Student: The target is a YubB ferredoxin-like domain-containing protein: MPNWCEGVIKIRGNKQQIINYLKDLLEPVNFFGEELKVKVTENDYDLTFESLDEFKNIDNLKEITKDLKAKPAFDRWYLKNTRRAFIECDKKICFDFWGDEQEIITIDGLNQAWAIIPENFTELSEKHNVDLHIFGFEKGMVFTQEVEIHSGKIVKNIESTYDNYQWDVAFSNLGG

The starting design is a 73-residue minibinder: GERMSDEEIRRLAMRYFQALLRLLESASSPEEAAALAAALSSLMDFAAMPPSEFTDEDIRELEREFSPYVEAQ

Here is the predicted structure of the unmutated complex.
Amino acid sequence: MPNWCEGVIKIRGNKQQIINYLKDLLEPVNFFGEELKVKVTENDYDLTFESLDEFKNIDNLKEITKDLKAKPAFDRWYLKNTRRAFIECDKKICFDFWGDEQEIITIDGLNQAWAIIPENFTELSEKHNVDLHIFGFEKGMVFTQEVEIHSGKIVKNIESTYDNYQWDVAFSNLGG
Amino acid sequence: GERMSDEEIRRLAMRYFQALLRLLESASSPEEAAALAAALSSLMDFAAMPPSEFTDEDIRELEREFSPYVEAQ
């Protein structure tokens, strides 16, 4: 079992760039890698992804595990090309937009096996000309990781222990 | 050595899933059940990755981590 690096992805670009990036990035998955059908709904204010298929074995898993404190994550989305990075959320994800020339969209609930691998995020960042800021915390080896990618170019990849971790994350958010 | 096909990877993951479910259903203690549920959650993370994205190392890790549960049957 891997140590999980848990964190947040921030995406910076204009609305259309971010929408196209998200459409390429997010893959709804069942627990056997079968691609599920997705409904994408877009209006002036928001973008919604909804997984339409349901795998009936999931209900059996939920029943078997219902009384356990450590439950499997049943609802999540795979991040394309990442080799085991997921977003733990419901079957429906909604992103709100302001319509500005530059926006920042935040995705909570990142889970990447072992550590963030910045090279796995560069292709889609370049393709869609978006900037990424990825911050992760890995409890097992007790480190944080901060990654920043500008249109496919890795400009920051910093790993710190708790002793060296700077808690002014708010400033990194302002820069993202 | 030829890489496993996507279908072979899916079949392997399904075999491990079935083995873990049988062990979980027969678990004799809360500690055993928790350990098996954690193993099942780890398998589900592997099984959620599209088979086309598995590397040879991913396949070896899948087998290393989960083959003992099939052998315990």

How does it sit?

Tutor: The structures and binding effects here, however believable, are computed rather than measured. The binder has three helices. The first two cover a largely hydrophobic target patch that includes F31, F32 and L61. The loop after helix 2 rests on target Y78, and binder D45, D58 and E61 form salt bridges with target R76, R83 and R84, respectively. Each design starts from the best so far, the template.

Student: Binder F17 in helix 1 touches target F32 and L61; M44 in helix 2 touches F31, L61 and P72. Does F to Y at position 17, with M to Q at position 44, affect binding at all?

Tutor: Yes, predicted binding weakens greatly, and no reliable pose emerges. Adding two polar groups to a greasy patch may be costly, but neither swap can be blamed alone.

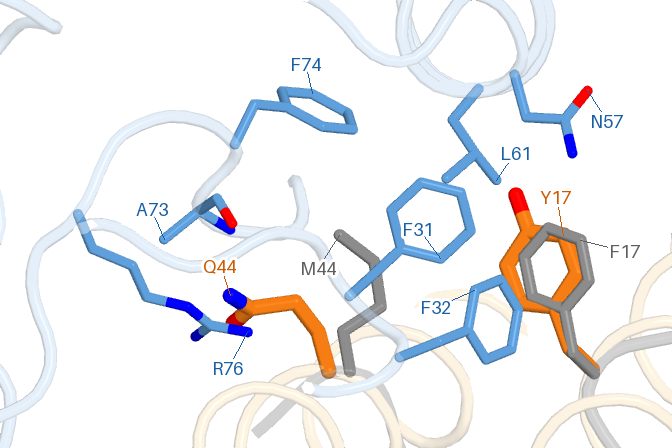
Positions 17 (F to Y) and 44 (M to Q) are overlaid on the template's pose, with old side chains gray, new ones orange, and target residues, including F31, F32 and L61, blue. Throughout, dashed lines are the polar contacts of just the one model drawn; the text goes by what most predictions agree on, which may be fewer bonds.

Student: Binder R10 in helix 1 grazes target F32 and G33; loop residue E53 hydrogen-bonds to target Y78 and N81. True or false: with R to L at position 10 and E to D at position 53, it no longer binds as well as the template.

Tutor: False; it should bind about as well, so the template stays. L10 settles against target F32 and G33, and D53 keeps the hydrogen bonds, but binder M44 loses target L61. Small gains and losses may cancel.

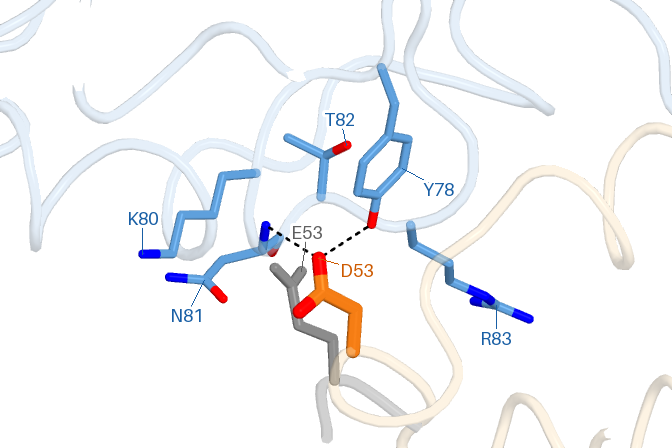
E to D at position 53 is shown with target Y78 and N81.

Student: Binder A48 in helix 2 meets target V29 and F86, and loop residue P50 meets Y78. With A to K at position 48 and P to T at position 50, would the complex be more or less stable?

Tutor: Much less stable, by prediction, with no dependable pose. Lysine may crowd a small nonpolar space, or losing proline may loosen the loop.

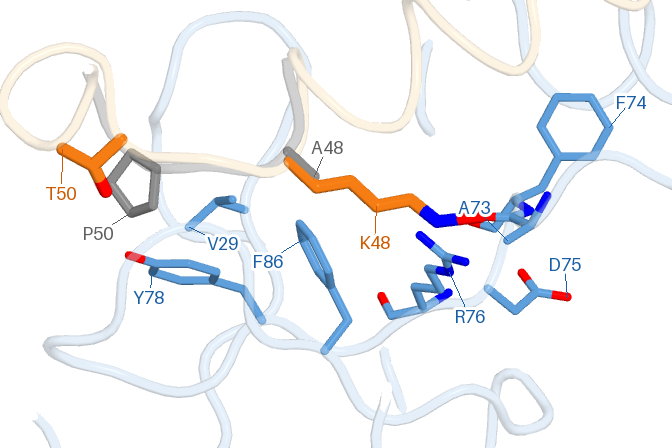
A to K at position 48 and P to T at position 50 appear with target V29, Y78 and F86.

Student: Binder S42 in helix 2 rests on target M1, and loop residue T55 brushes R83. Would it bind better or worse after S to G at position 42 and T to V at position 55?

Tutor: Better, the prediction says, and this becomes the template. G42 nearly leaves M1, while V55 presses against R83, which also gains a salt bridge from binder E57. A closer fit around that arginine may be the reason, though the swaps aren't separated.

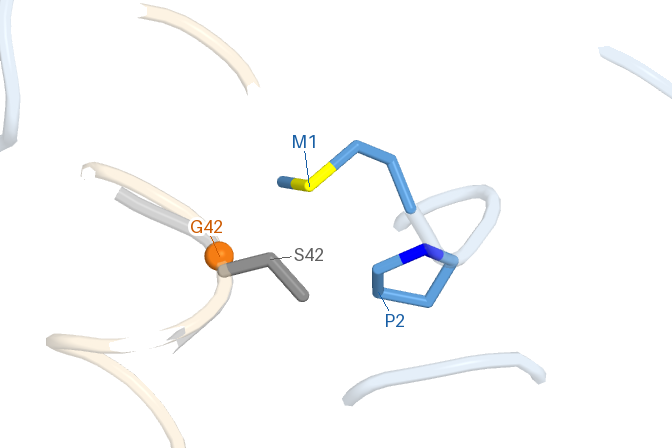
S to G at position 42 is drawn beside target M1 and P2.

Student: Binder M44 now touches target F31, F32, L61 and P72. Binder E53 hydrogen-bonds to target Y78, N81 and T82, near the like-charged E27. Should M to Q at position 44 with E to L at position 53 be avoided?

Tutor: No, predicted binding rises sharply, and both enter the template. Q44 hydrogen-bonds to the backbone of target F31 and A73, and L53 lies against N81. Satisfying backbone groups and easing repulsion could both help. Since Q44 is acceptable here, its earlier setback may reflect Y17 or the different surroundings.

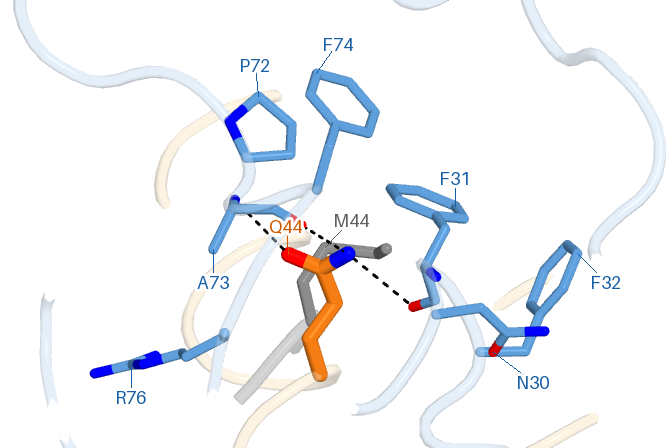
M to Q at position 44 is shown with target F31, P72 and A73.

Student: Binder A47 in helix 2 now only skims target F32 and G33. E61 in helix 3 pairs with target R84 and hydrogen-bonds to W114. Do A to Y at position 47 and E to V at position 61 do anything to binding?

Tutor: Yes, they weaken modelled binding severely. Y47 makes a backbone hydrogen bond with G33, but V61 has no lasting contact. Losing the glutamate's partners is a plausible cause, though tyrosine's bulk may contribute.

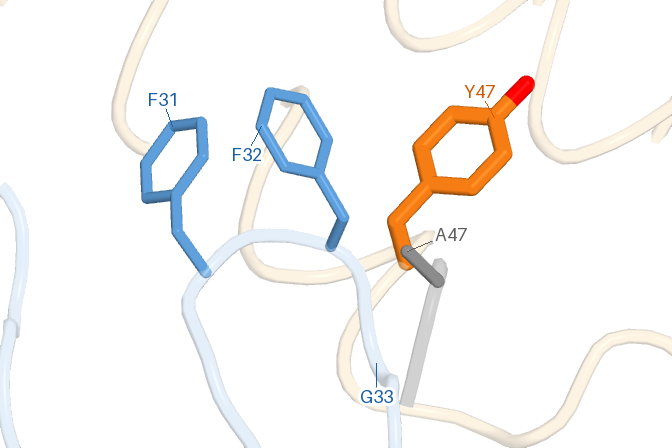
A to Y at position 47 appears beside target F31, F32 and G33.

Student: True or false: with only E to D at position 61, shortening that partner of target R84 and W114, the binder no longer matches the template.

Tutor: True, it is expected to bind far less well. D61 scarcely reaches R84, and binder V55 loses target R83. The charge is unchanged, so reach seems to matter.

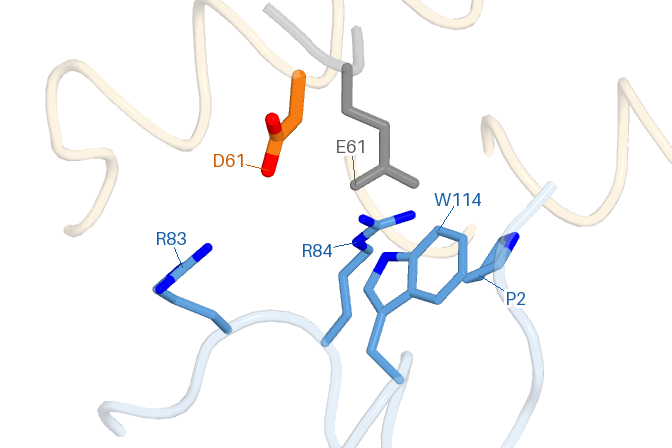
E to D at position 61 is drawn with target R84 and W114.

Student: Binder loop residue M49 lies against target Y78, R83 and R84. Would M to W at position 49 make the complex more or less stable?

Tutor: Far less stable, as computed. W49 keeps those neighbors, but binder L40 loses its contact with target F31, and binder D45 with R84 and F86. The rigid ring may nudge helix 2 out of place.

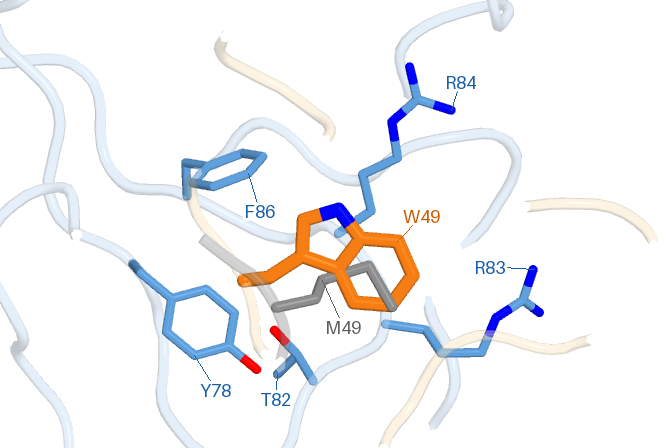
M to W at position 49 is shown among target Y78, R83 and R84.

Student: Binder F17 now touches target F31 and F32. Is binding better or worse after F to A at position 17?

Tutor: Neither, it is predicted to be similar, and the template keeps F17. A17 still meets F32, although helix 1 loses contacts with target N60 and I64. The ring appears dispensable.

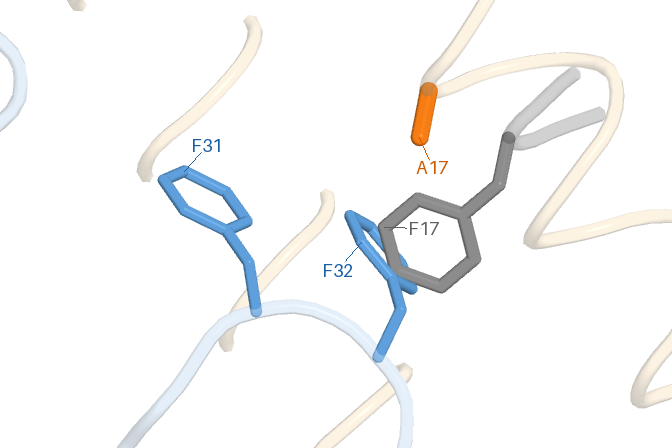
F to A at position 17 appears with target F31 and F32.

Student: Binder E25 in helix 1 hydrogen-bonds to target N60, and A48 nestles against V29, Y78 and F86. Should E to R at position 25 with A to G at position 48 be avoided?

Tutor: Yes, predicted binding drops. R25 bonds to the backbone of target I64 instead, helix 1 contacts rearrange, and G48 only grazes N30 and Y78. Removing alanine's methyl may leave a gap, but either swap could be responsible.

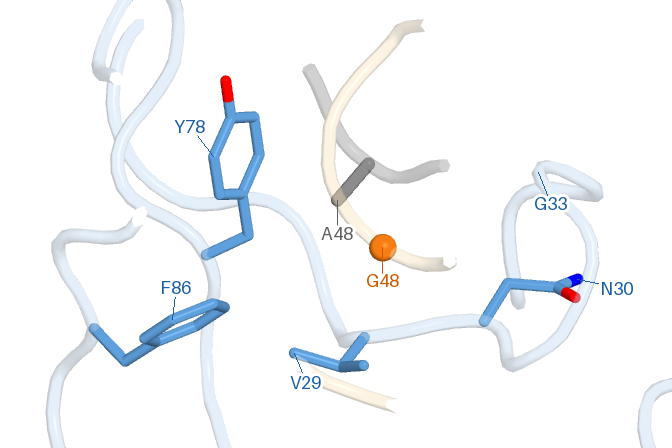
A to G at position 48 is drawn with target V29, Y78 and F86.

Student: Take binder F17, on target F31 and F32, and binder M49, on Y78, R83 and R84. Do F to W at position 17 and M to Y at position 49 change binding at all?

Tutor: Yes, computed binding is much weaker. Both keep their partners and W17 adds target L61, but binder L40 loses F31. That loss also accompanies W49, suggesting that rings fit poorly at 49, though W17 may share the blame.

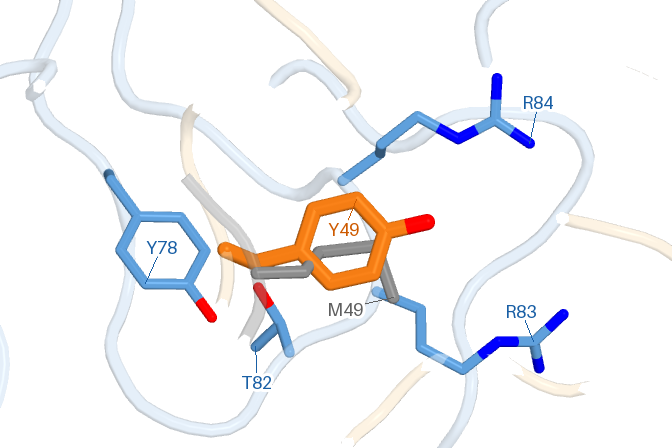
M to Y at position 49 is shown beside target Y78, R83 and R84.

Student: Binder D58 in helix 3 pairs with target R83. True or false: with D to R at position 58, binding falls short of the template's.

Tutor: True, far short in the prediction, which finds no trustworthy pose. Attraction probably turns into repulsion between arginines.

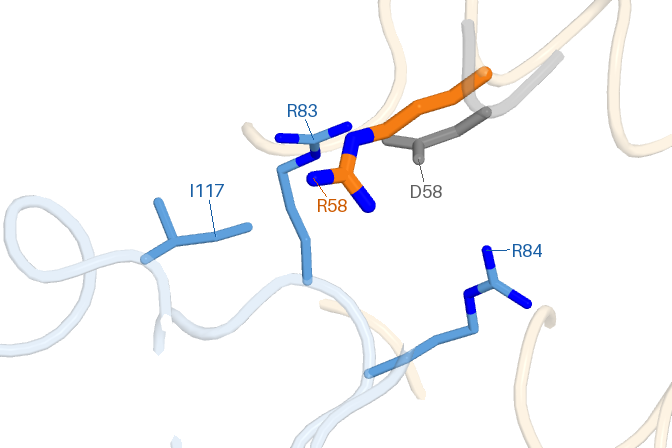
D to R at position 58 is overlaid on the template's pose near target R83 and R84.

Student: Binder A39 in helix 2 brushes target M1, while E61 holds R84 and W114. With A to W at position 39 and E to W at position 61, is the complex more or less stable?

Tutor: It is expected to be much less stable, and its arrangement is uncertain. This fits a need for glutamate at 61, although W39 could also clash.

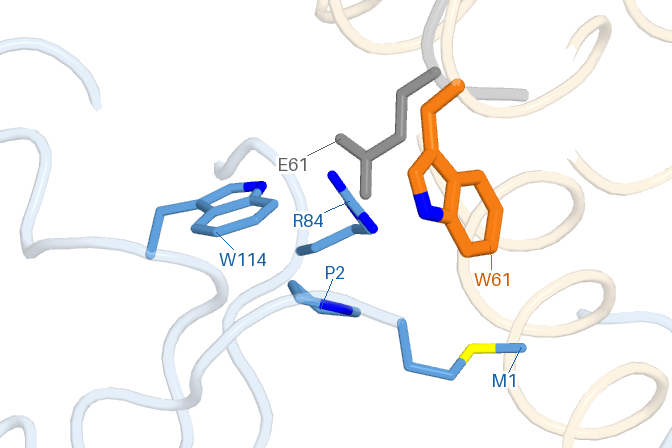
E to W at position 61 is overlaid on the template's pose near target R84 and W114.

Student: Binder F46 in helix 2 leans on target R84. Would it bind better or worse after F to L at position 46?

Tutor: Worse, going by the prediction. L46 still touches R84 and backbone hydrogen bonds appear elsewhere, but binder E25, A48 and V55 lose contacts. A flat ring may suit arginine's planar, charged end better.

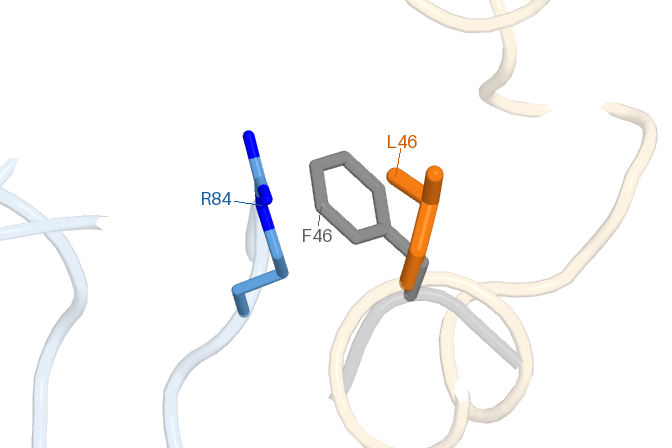
F to L at position 46 appears with target R84.

Student: Should D to M at position 58 be avoided? It replaces the partner of target R83 with something uncharged.

Tutor: Yes, modelled binding plunges, with no convincing pose. As neutral and positive replacements both fare badly, the salt bridge itself probably matters.

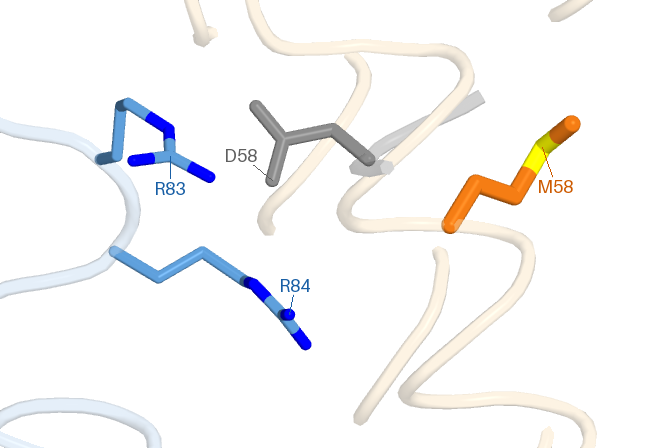
D to M at position 58 is overlaid on the template's pose beside target R83 and R84.

Student: Binder S41 in helix 2 lightly touches target K71, P72, A73 and R76. Does S to R at position 41 do anything to binding?

Tutor: Yes, it strengthens predicted binding and joins the template. R41 forms salt bridges with target D75 and E88 and lies along R76. Reaching those acids seems to outweigh the nearby positive charge.

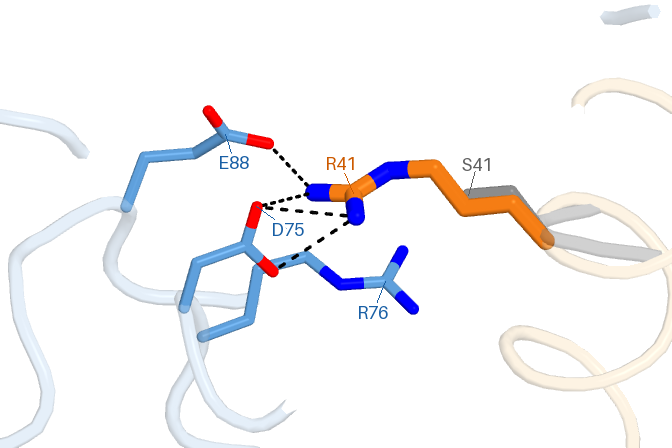
S to R at position 41 is shown with target D75, R76 and E88, the old binder laid onto the new pose.

Student: Which design is best overall?

Tutor: That one, which is predicted to bind far better than the start. It carries R41, G42, Q44, L53 and V55: GERMSDEEIRRLAMRYFQALLRLLESASSPEEAAALAAALRGLQDFAAMPPSLFVDEDIRELEREFSPYVEAQ

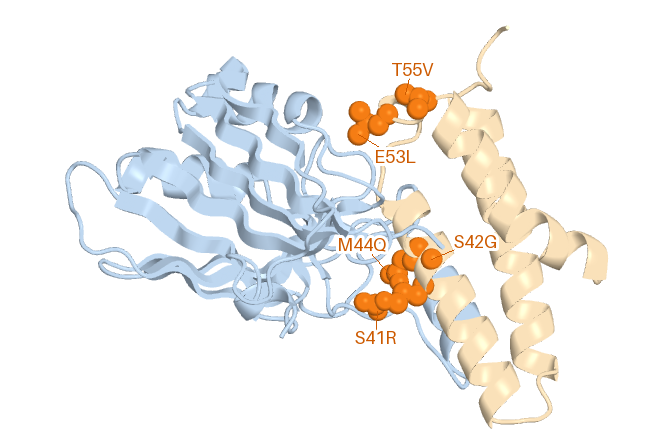
The whole complex shows the target in pale blue and the binder in pale orange, with side chains that differ from the start as orange spheres.

Student: So what does this target want from a binder?

Tutor: The predictions favor acids facing its arginines: aspartate at binder position 58 for R83, and the longer glutamate at 61 for R84 and W114. Binder D45 pairs with R76, though no swap tests it. They also favor arginine at 41 for target D75 and E88, phenylalanine at 46, flexible methionine at 49 and probably alanine at 48.

Binder Q44 with L53, and G42 with V55, are supported only as pairs. In the final model Q44 rests on target V29 and F31 without its earlier hydrogen bonds, so those may not be essential. The ring at 17 seems optional. The predictions argue against removing the charge at 58, shortening 61, or putting bulky rings at 49.